Interviewer: How does a binder grip a surface crowded with arginines, whose side chains are long, flexible and positively charged? That is the problem near the N-terminus of our target, the FAD assembly factor SdhE from Spiribacter.

The target sequence is MSEQSRLRWRCRRGTTELDRLLTRFLEADSGGYGALDSDGRGCFERLLSCEDDQLIDWLLNGQPPAEDSLVDLVQRIRAASGLSA

The starting nanobody, numbered sequentially rather than by an antibody scheme, is EVQLVESGGGLVQPGRSLTLSCAASGFTFDDYVMGWYRQAPGKQRELVAAIFEEFPLIIDSVRGRFTISRDNAKNSIYLQMNSLRPEDTALYYCARSDDDGRSESEYDYWGQGTQVTVSS

This is the structural model for those sequences.
């Protein structure tokens, strides 16, 4: 399986809304995963390793992460699906 | 030549646990997404859990109760089912996908299923 396919697998979630948000961010033509620099991609991999309850809080329930780089990333993920801060 | 053989189903009381096993043969086990589906009477078959390498996926309705794991030395995947409820009653299938396993149609080989019945 390619590196792209492994990343796509890691974006999958049993929560439908999380699955859609992460997949849209990964596949976005602009402002998505492809627009991240190496630090941003590292942040994304850390975010993918978090528990789904944490991702729900950050991406769906409006609870900001403590780390500033994750705040920016959460905003980018939401924006790729047309959601505003 | 591809074979998937499920085992570990049975009749159990609510709140108890079961472990399902799926033994695989005929392919390079590590390269594929492996999944557990279930079909309750009168319902569509639904994904329960899937795993690729060390990365599991669990659906919301069983998150916190079910765990999927993989043992490459035994070419097997397992579904640990805790705190079983009557709504978990279903025929449980093991399946393989050469794609990212997003939908049932992406799974090309299926076992025959093992019955789990949760009843007083």
């Amino acid at each position: 399986m390619s590196e792209q396919s492994r990343l796509r697998w890691r974006c999958r979630r049993g929560t439908t809304e999380l699955d859609r948000l992460l997949t849209r961010f990964l596949e976005a033509d602009s402002g998505g995963y492809g627009a991240l620099d190496s630090d941003g991609r590292g942040c994304f991999e850390r975010l993918l390793s978090c528990e789904d309850d944490q991702l729900i809080d950050w991406l769906l329930n409006g609870q900001p992460p403590a780390e500033d780089s994750l705040v920016d990333l959460v905003q980018r993920i939401r924006a790729a699906s047309g959601l505003s801060a | 030549e591809v074979q998937l053989v499920e085992s570990g189903g049975g009749l159990v009381q609510p709140g108890r646990s079961l472990t399902l096993s799926c033994a695989a043969s005929g392919f390079t086990f590590d390269d594929y997404v492996m999944g557990w589906y279930r079909q309750a009477p009168g319902k569509q078959r639904e994904l329960v859990a899937a795993i690729f390498e060390e990365f599991p996926l669990i659906i919301d309705s069983v998150r916190g109760r079910f765990t999927i794991s993989r043992d490459n030395a035994k070419n097997s995947i397992y579904l640990q089912m805790n705190s079983l409820r009557p709504e978990d009653t279903a025929l449980y299938y093991c399946a393989r996908s050469d794609d990212d396993g997003r939908s049932e149609s992406e799974y090309d080989y299926w076992g025959q299923g093992t019955q789990v019945t949760v009843s007083s």

Designer: All structures and outcomes here come from computation, not experiment. Each mutant is made from the best design so far, the incumbent, and compared with it. The starting nanobody has no reliable placement on the target.

Interviewer: What do F52L and E53F do in CDR2?

Designer: The prediction comes out about level, so neither is kept. Removing one aromatic ring and putting another in place of the neighbouring acid leaves the placement uncertain.

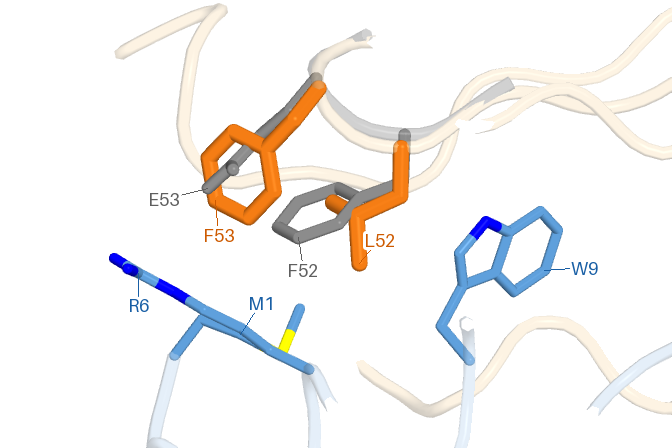
F52L and E53F, with old side chains in gray, new ones in orange, and target M1, R6 and W9 in blue. Throughout, dashed lines are the polar contacts of just the one model drawn; some don't hold up in repeat predictions, and the text doesn't count them.

Interviewer: And G101S with R102E, in CDR3?

Designer: Roughly a tie again, and the incumbent stays. Replacing a flexible glycine and reversing a charge still yields no dependable interface.

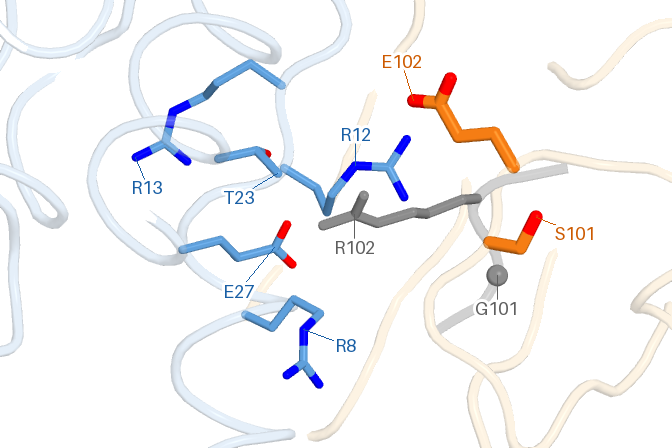
G101S and R102E with target R8, R12, R13, T23 and E27.

Interviewer: What about L57V in CDR2 and D99S in CDR3?

Designer: They make little difference and are dropped. With a shorter hydrophobic side chain and one acid fewer, the binder's position remains unresolved.

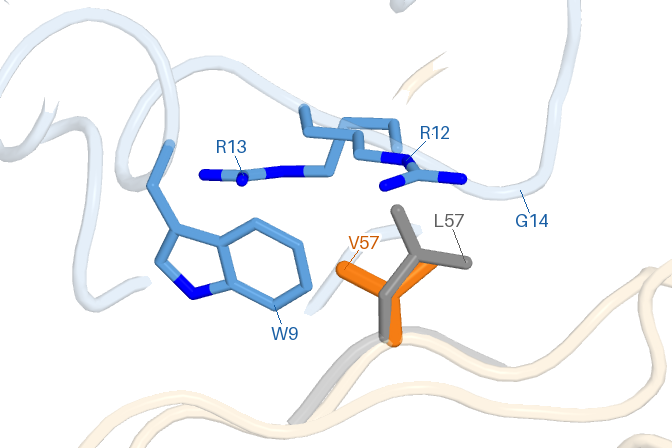
L57V with target W9, R12, R13 and G14.

Interviewer: How does L57H with R102D fare?

Designer: It comes out behind. An acid might seem suited to so basic a target, but neither design is placed securely enough for contacts to explain the result.

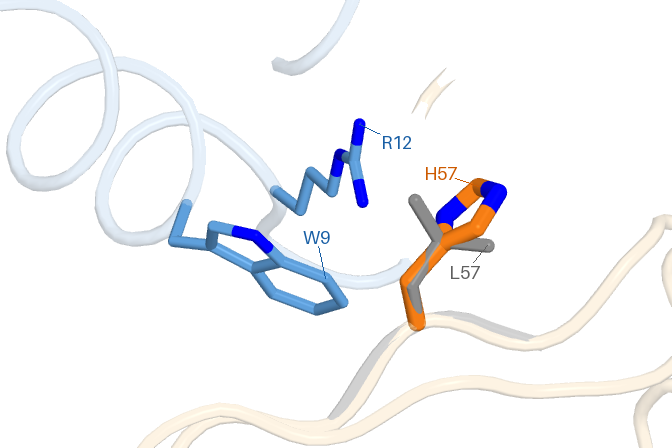
L57H with target W9 and R12, the old binder laid onto the new pose.

Interviewer: And F52P with F55W, both in CDR2?

Designer: This mutant also falls behind. Proline restricts the backbone and tryptophan adds bulk, but without a trustworthy complex the cause is unknown.

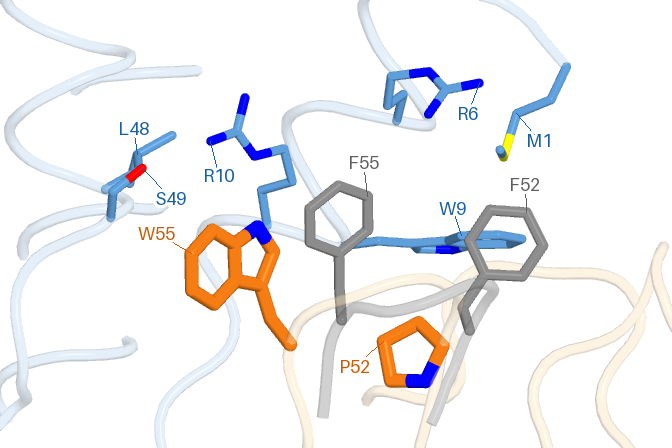
F52P and F55W with target M1, R6, W9, R10, L48 and S49.

Interviewer: What if F52L is paired with R102V?

Designer: That comes out ahead and becomes the incumbent. A credible interface appears, with binder L52 against target M1 and W9, and binder V102 against target W9 and R12. Both offer nonpolar surface to the tryptophan, and removing the arginine may ease repulsion. F52L brings no gain alongside E53F, so the credit here goes to the pair.

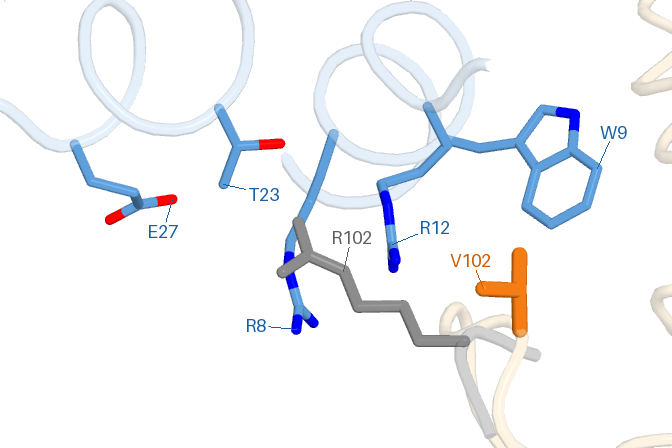
R102V with target R8, W9, R12, T23 and E27.

Interviewer: What does D99T do alone in CDR3?

Designer: It moves ahead in the prediction and is kept. The aspartate has no consistent partner, and the threonine only grazes target M1, so the contacts leave the gain largely unexplained.

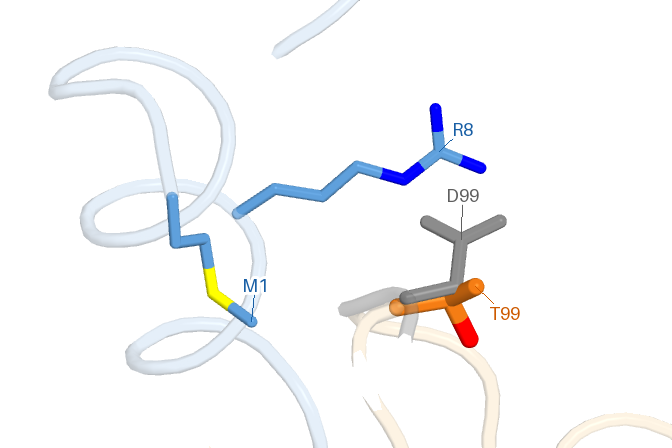
D99T with target M1 and R8.

Interviewer: How about D31G in CDR1 together with L57G?

Designer: The pair lands behind. Binder position 31 brushes target M1 and R6 either way. But L57 rests against target W9, R12 and R13, whereas glycine scarcely reaches W9. In the binder's framework, D60 also loses its hydrogen bond to target T15, and R63 its salt bridge to target D53. A side chain at 57 may therefore support contacts beyond its own.

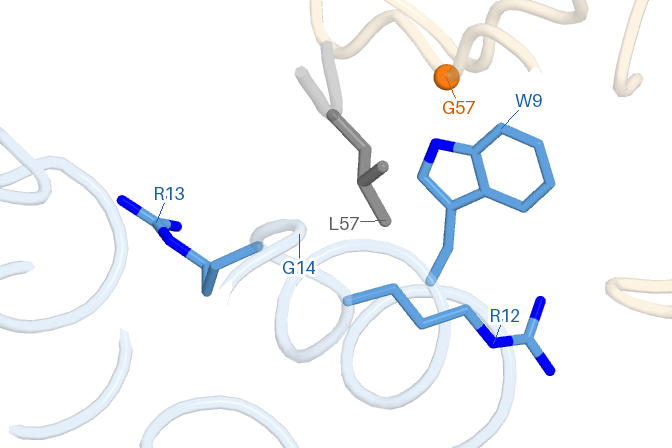
L57G with target W9, R12, R13 and G14.

Interviewer: And F55Y with L57W?

Designer: The prediction puts this mutant ahead, and both mutations carry forward. Like the phenylalanine, binder Y55 lies against target R10 and makes a backbone hydrogen bond to target W9. Binder W57 keeps the leucine's partners, adds target G14, and hydrogen bonds to the backbone of target R13, though binder V102 loses touch with R12. The broad indole and its NH donor plausibly help, but the tyrosine may share the credit.

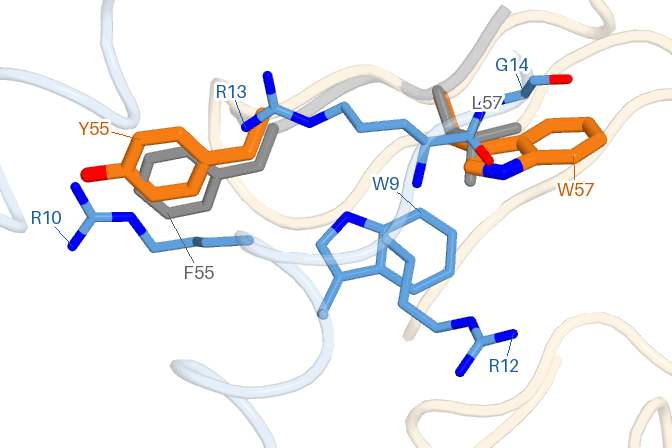
F55Y and L57W with target W9, R10, R12, R13 and G14.

Interviewer: What comes of D30W in CDR1 and I51M in CDR2?

Designer: They finish about even, leaving the incumbent in place. Binder position 30 gives up a faint contact with target R6, position 51 still only skims target W9, and binder R63 gains contact with target D52. Both mutated positions look peripheral.

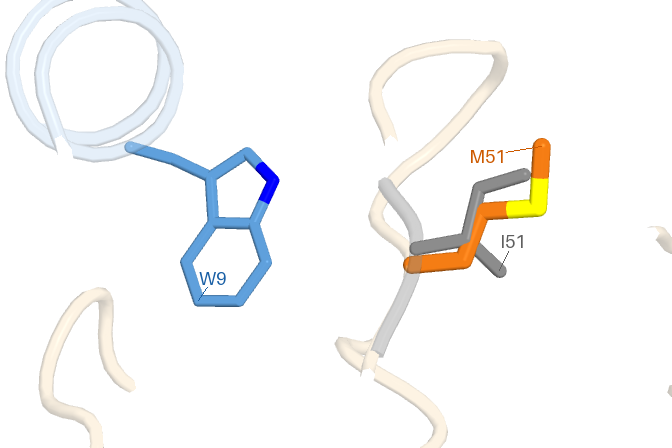
I51M with target W9.

Interviewer: How do L52M and V102E compare?

Designer: They come out behind. Methionine keeps the leucine's contacts with target M1, R6 and W9, while binder position 102 trades contact with W9 for a salt bridge to target R12. Binder E53 and R63 gain contacts, but binder D100 no longer nestles against target S5 and R8. The new charge pair may not repay the lost packing, or methionine may fit less well.

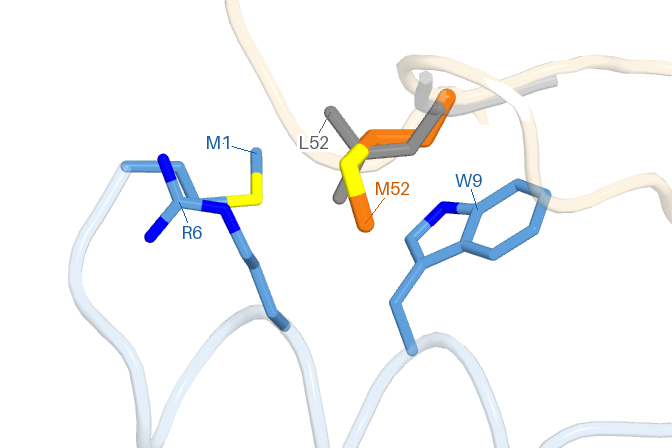
L52M with target M1, R6 and W9.

Interviewer: What about L52I by itself?

Designer: It falls far behind. Leucine meets target M1, R6 and W9, but with isoleucine the whole placement becomes unreliable. The two are isomers, which points to shape: branching next to the backbone probably suits this spot poorly.

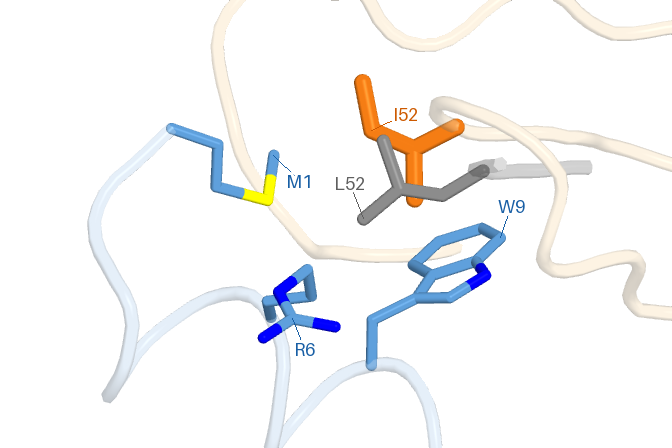
L52I with target M1, R6 and W9.

Interviewer: And I51V with W57V?

Designer: Far behind as well. Binder position 51 remains marginal. V57 still meets target W9 and R12, but loses R13, G14 and the hydrogen bond, and binder R63 loses its salt bridge to target D53. Valine seems too short to stand in for the indole.

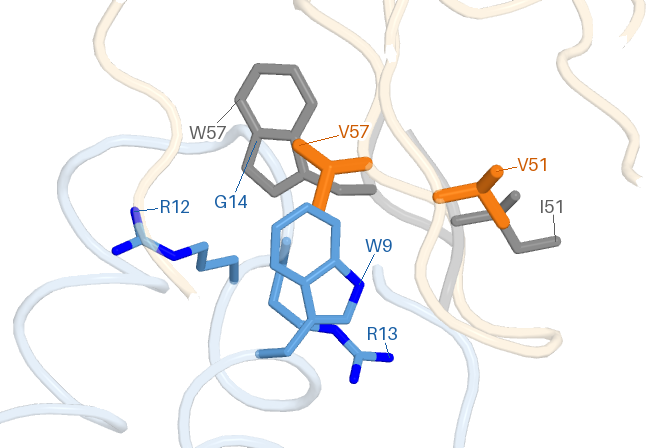
I51V and W57V with target W9, R12, R13 and G14.

Interviewer: What happens with W57L and V102R, which restore two starting residues?

Designer: The mutant ends up a long way behind. Leucine reaches the same target residues as tryptophan but cannot supply its hydrogen bond. Binder position 102 leaves target W9 and gains a salt bridge to target D19, while pressing a positive charge against target R12. Binder D100 also loses target S5. Repulsion, lost packing and the missing bond could all contribute.

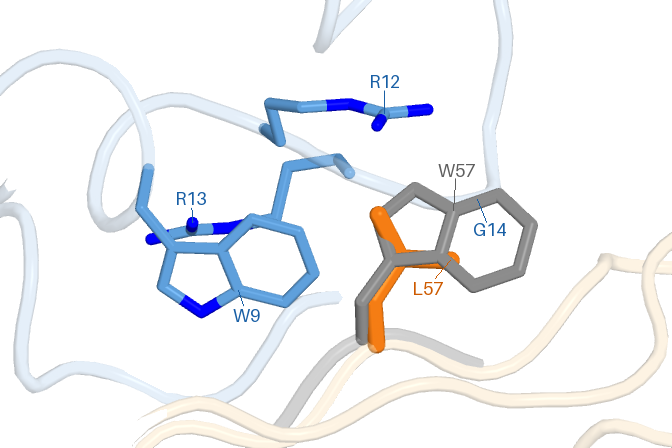
W57L with target W9, R12, R13 and G14.

Interviewer: How about V33M in CDR1 with W57V?

Designer: The prediction leaves it far behind. In the incumbent, both binder positions sit against target W9, whereas the mutant has no dependable placement. Methionine might crowd that tryptophan, but W57V could account for much of the loss.

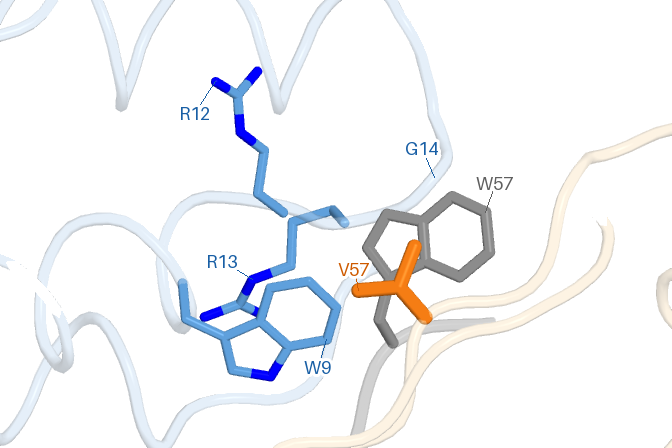
W57V with target W9, R12, R13 and G14.

Interviewer: What do S97G and D100E do in CDR3?

Designer: Together they come out ahead, giving a new incumbent. Glycine drops a faint contact with target M1. Glutamate keeps the salt bridge to target R8 but sheds the aspartate's close packing with S5, R8 and W9. Target R6 now meets binder E53 and Y55 instead of L52, and binder R63 reaches target D52. A longer acid and a more flexible loop may let the interface settle differently, though their effects cannot be separated.

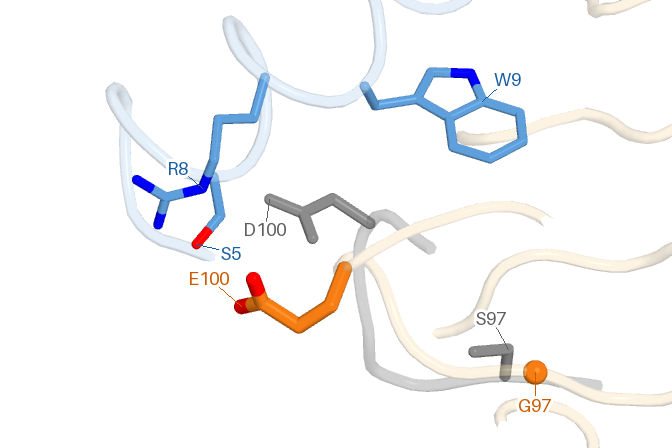
S97G and D100E with target S5, R8 and W9.

Interviewer: And Y55F with I58L, in CDR2?

Designer: That pair comes out far behind, and the contacts do not show why. Binder position 55 keeps target R6, R10 and its backbone hydrogen bond to W9. Position 58 grazes target G14 either way, and binder E100 even gains packing with target R8.

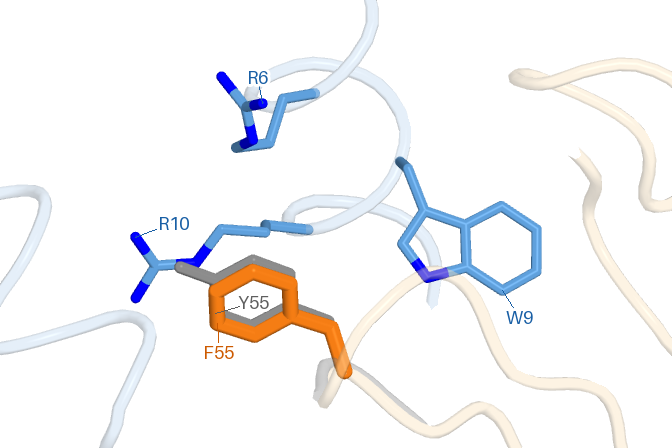
Y55F with target R6, W9 and R10.

Interviewer: What does G101R do in CDR3?

Designer: It drops behind the incumbent. Glycine lightly touches target W9 and R12, and arginine retains only the faint W9 contact. Positive charge may be unwelcome near the target's arginines, or the loop may need glycine's flexibility.

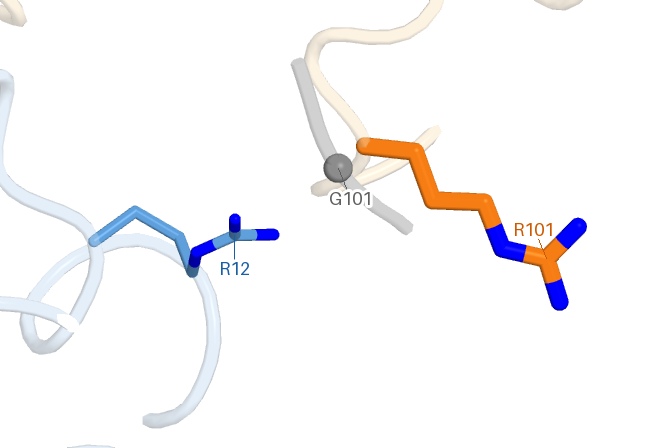
G101R with target R12.

Interviewer: Which design is best overall?

Designer: The one carrying F52L, F55Y, L57W, S97G, D99T, D100E and R102V. It comes out far ahead of the start, with a confidently predicted interface.

Its sequence is EVQLVESGGGLVQPGRSLTLSCAASGFTFDDYVMGWYRQAPGKQRELVAAILEEYPWIIDSVRGRFTISRDNAKNSIYLQMNSLRPEDTALYYCARGDTEGVSESEYDYWGQGTQVTVSS

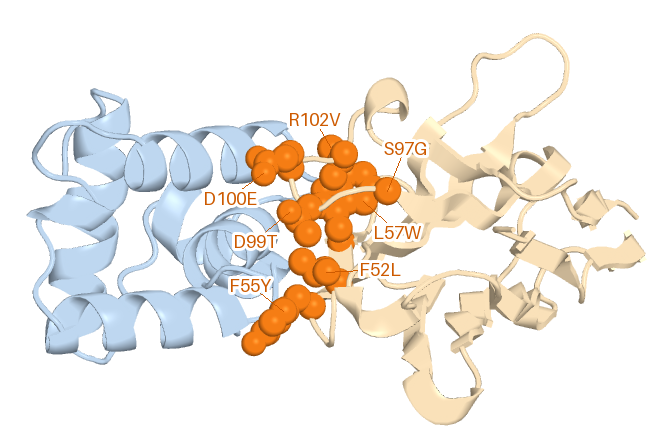
The final complex, with the target pale blue, the binder pale orange, and side chains that differ from the start as orange spheres.

Interviewer: So what does this target want from a binder?

Designer: The predictions favor a nonpolar cradle for target W9, built from binder V33, A50, L52, W57 and V102. Shape matters at 52, where leucine does far better than isoleucine. At 57 they favor tryptophan, which spans target R12 to G14 and bonds to the backbone. At 55 they favor tyrosine, lying against target R6 and R10. Both of those preferences rest on paired mutations.

Around this core, the modelled interface uses complementary polar groups. Binder E53 and E100 pair with target R6 and R8, while framework D60 bonds to target T15 and framework R63 pairs with target D53. Threonine is favored over aspartate at binder position 99, for unclear reasons.

The predictions argue against isoleucine at binder position 52, small side chains at 57, arginine at 101 or 102, and combining Y55F with I58L. Nor do they reward every added acid: even on this basic surface, they favor salt bridges that leave the nonpolar cradle around target W9 intact.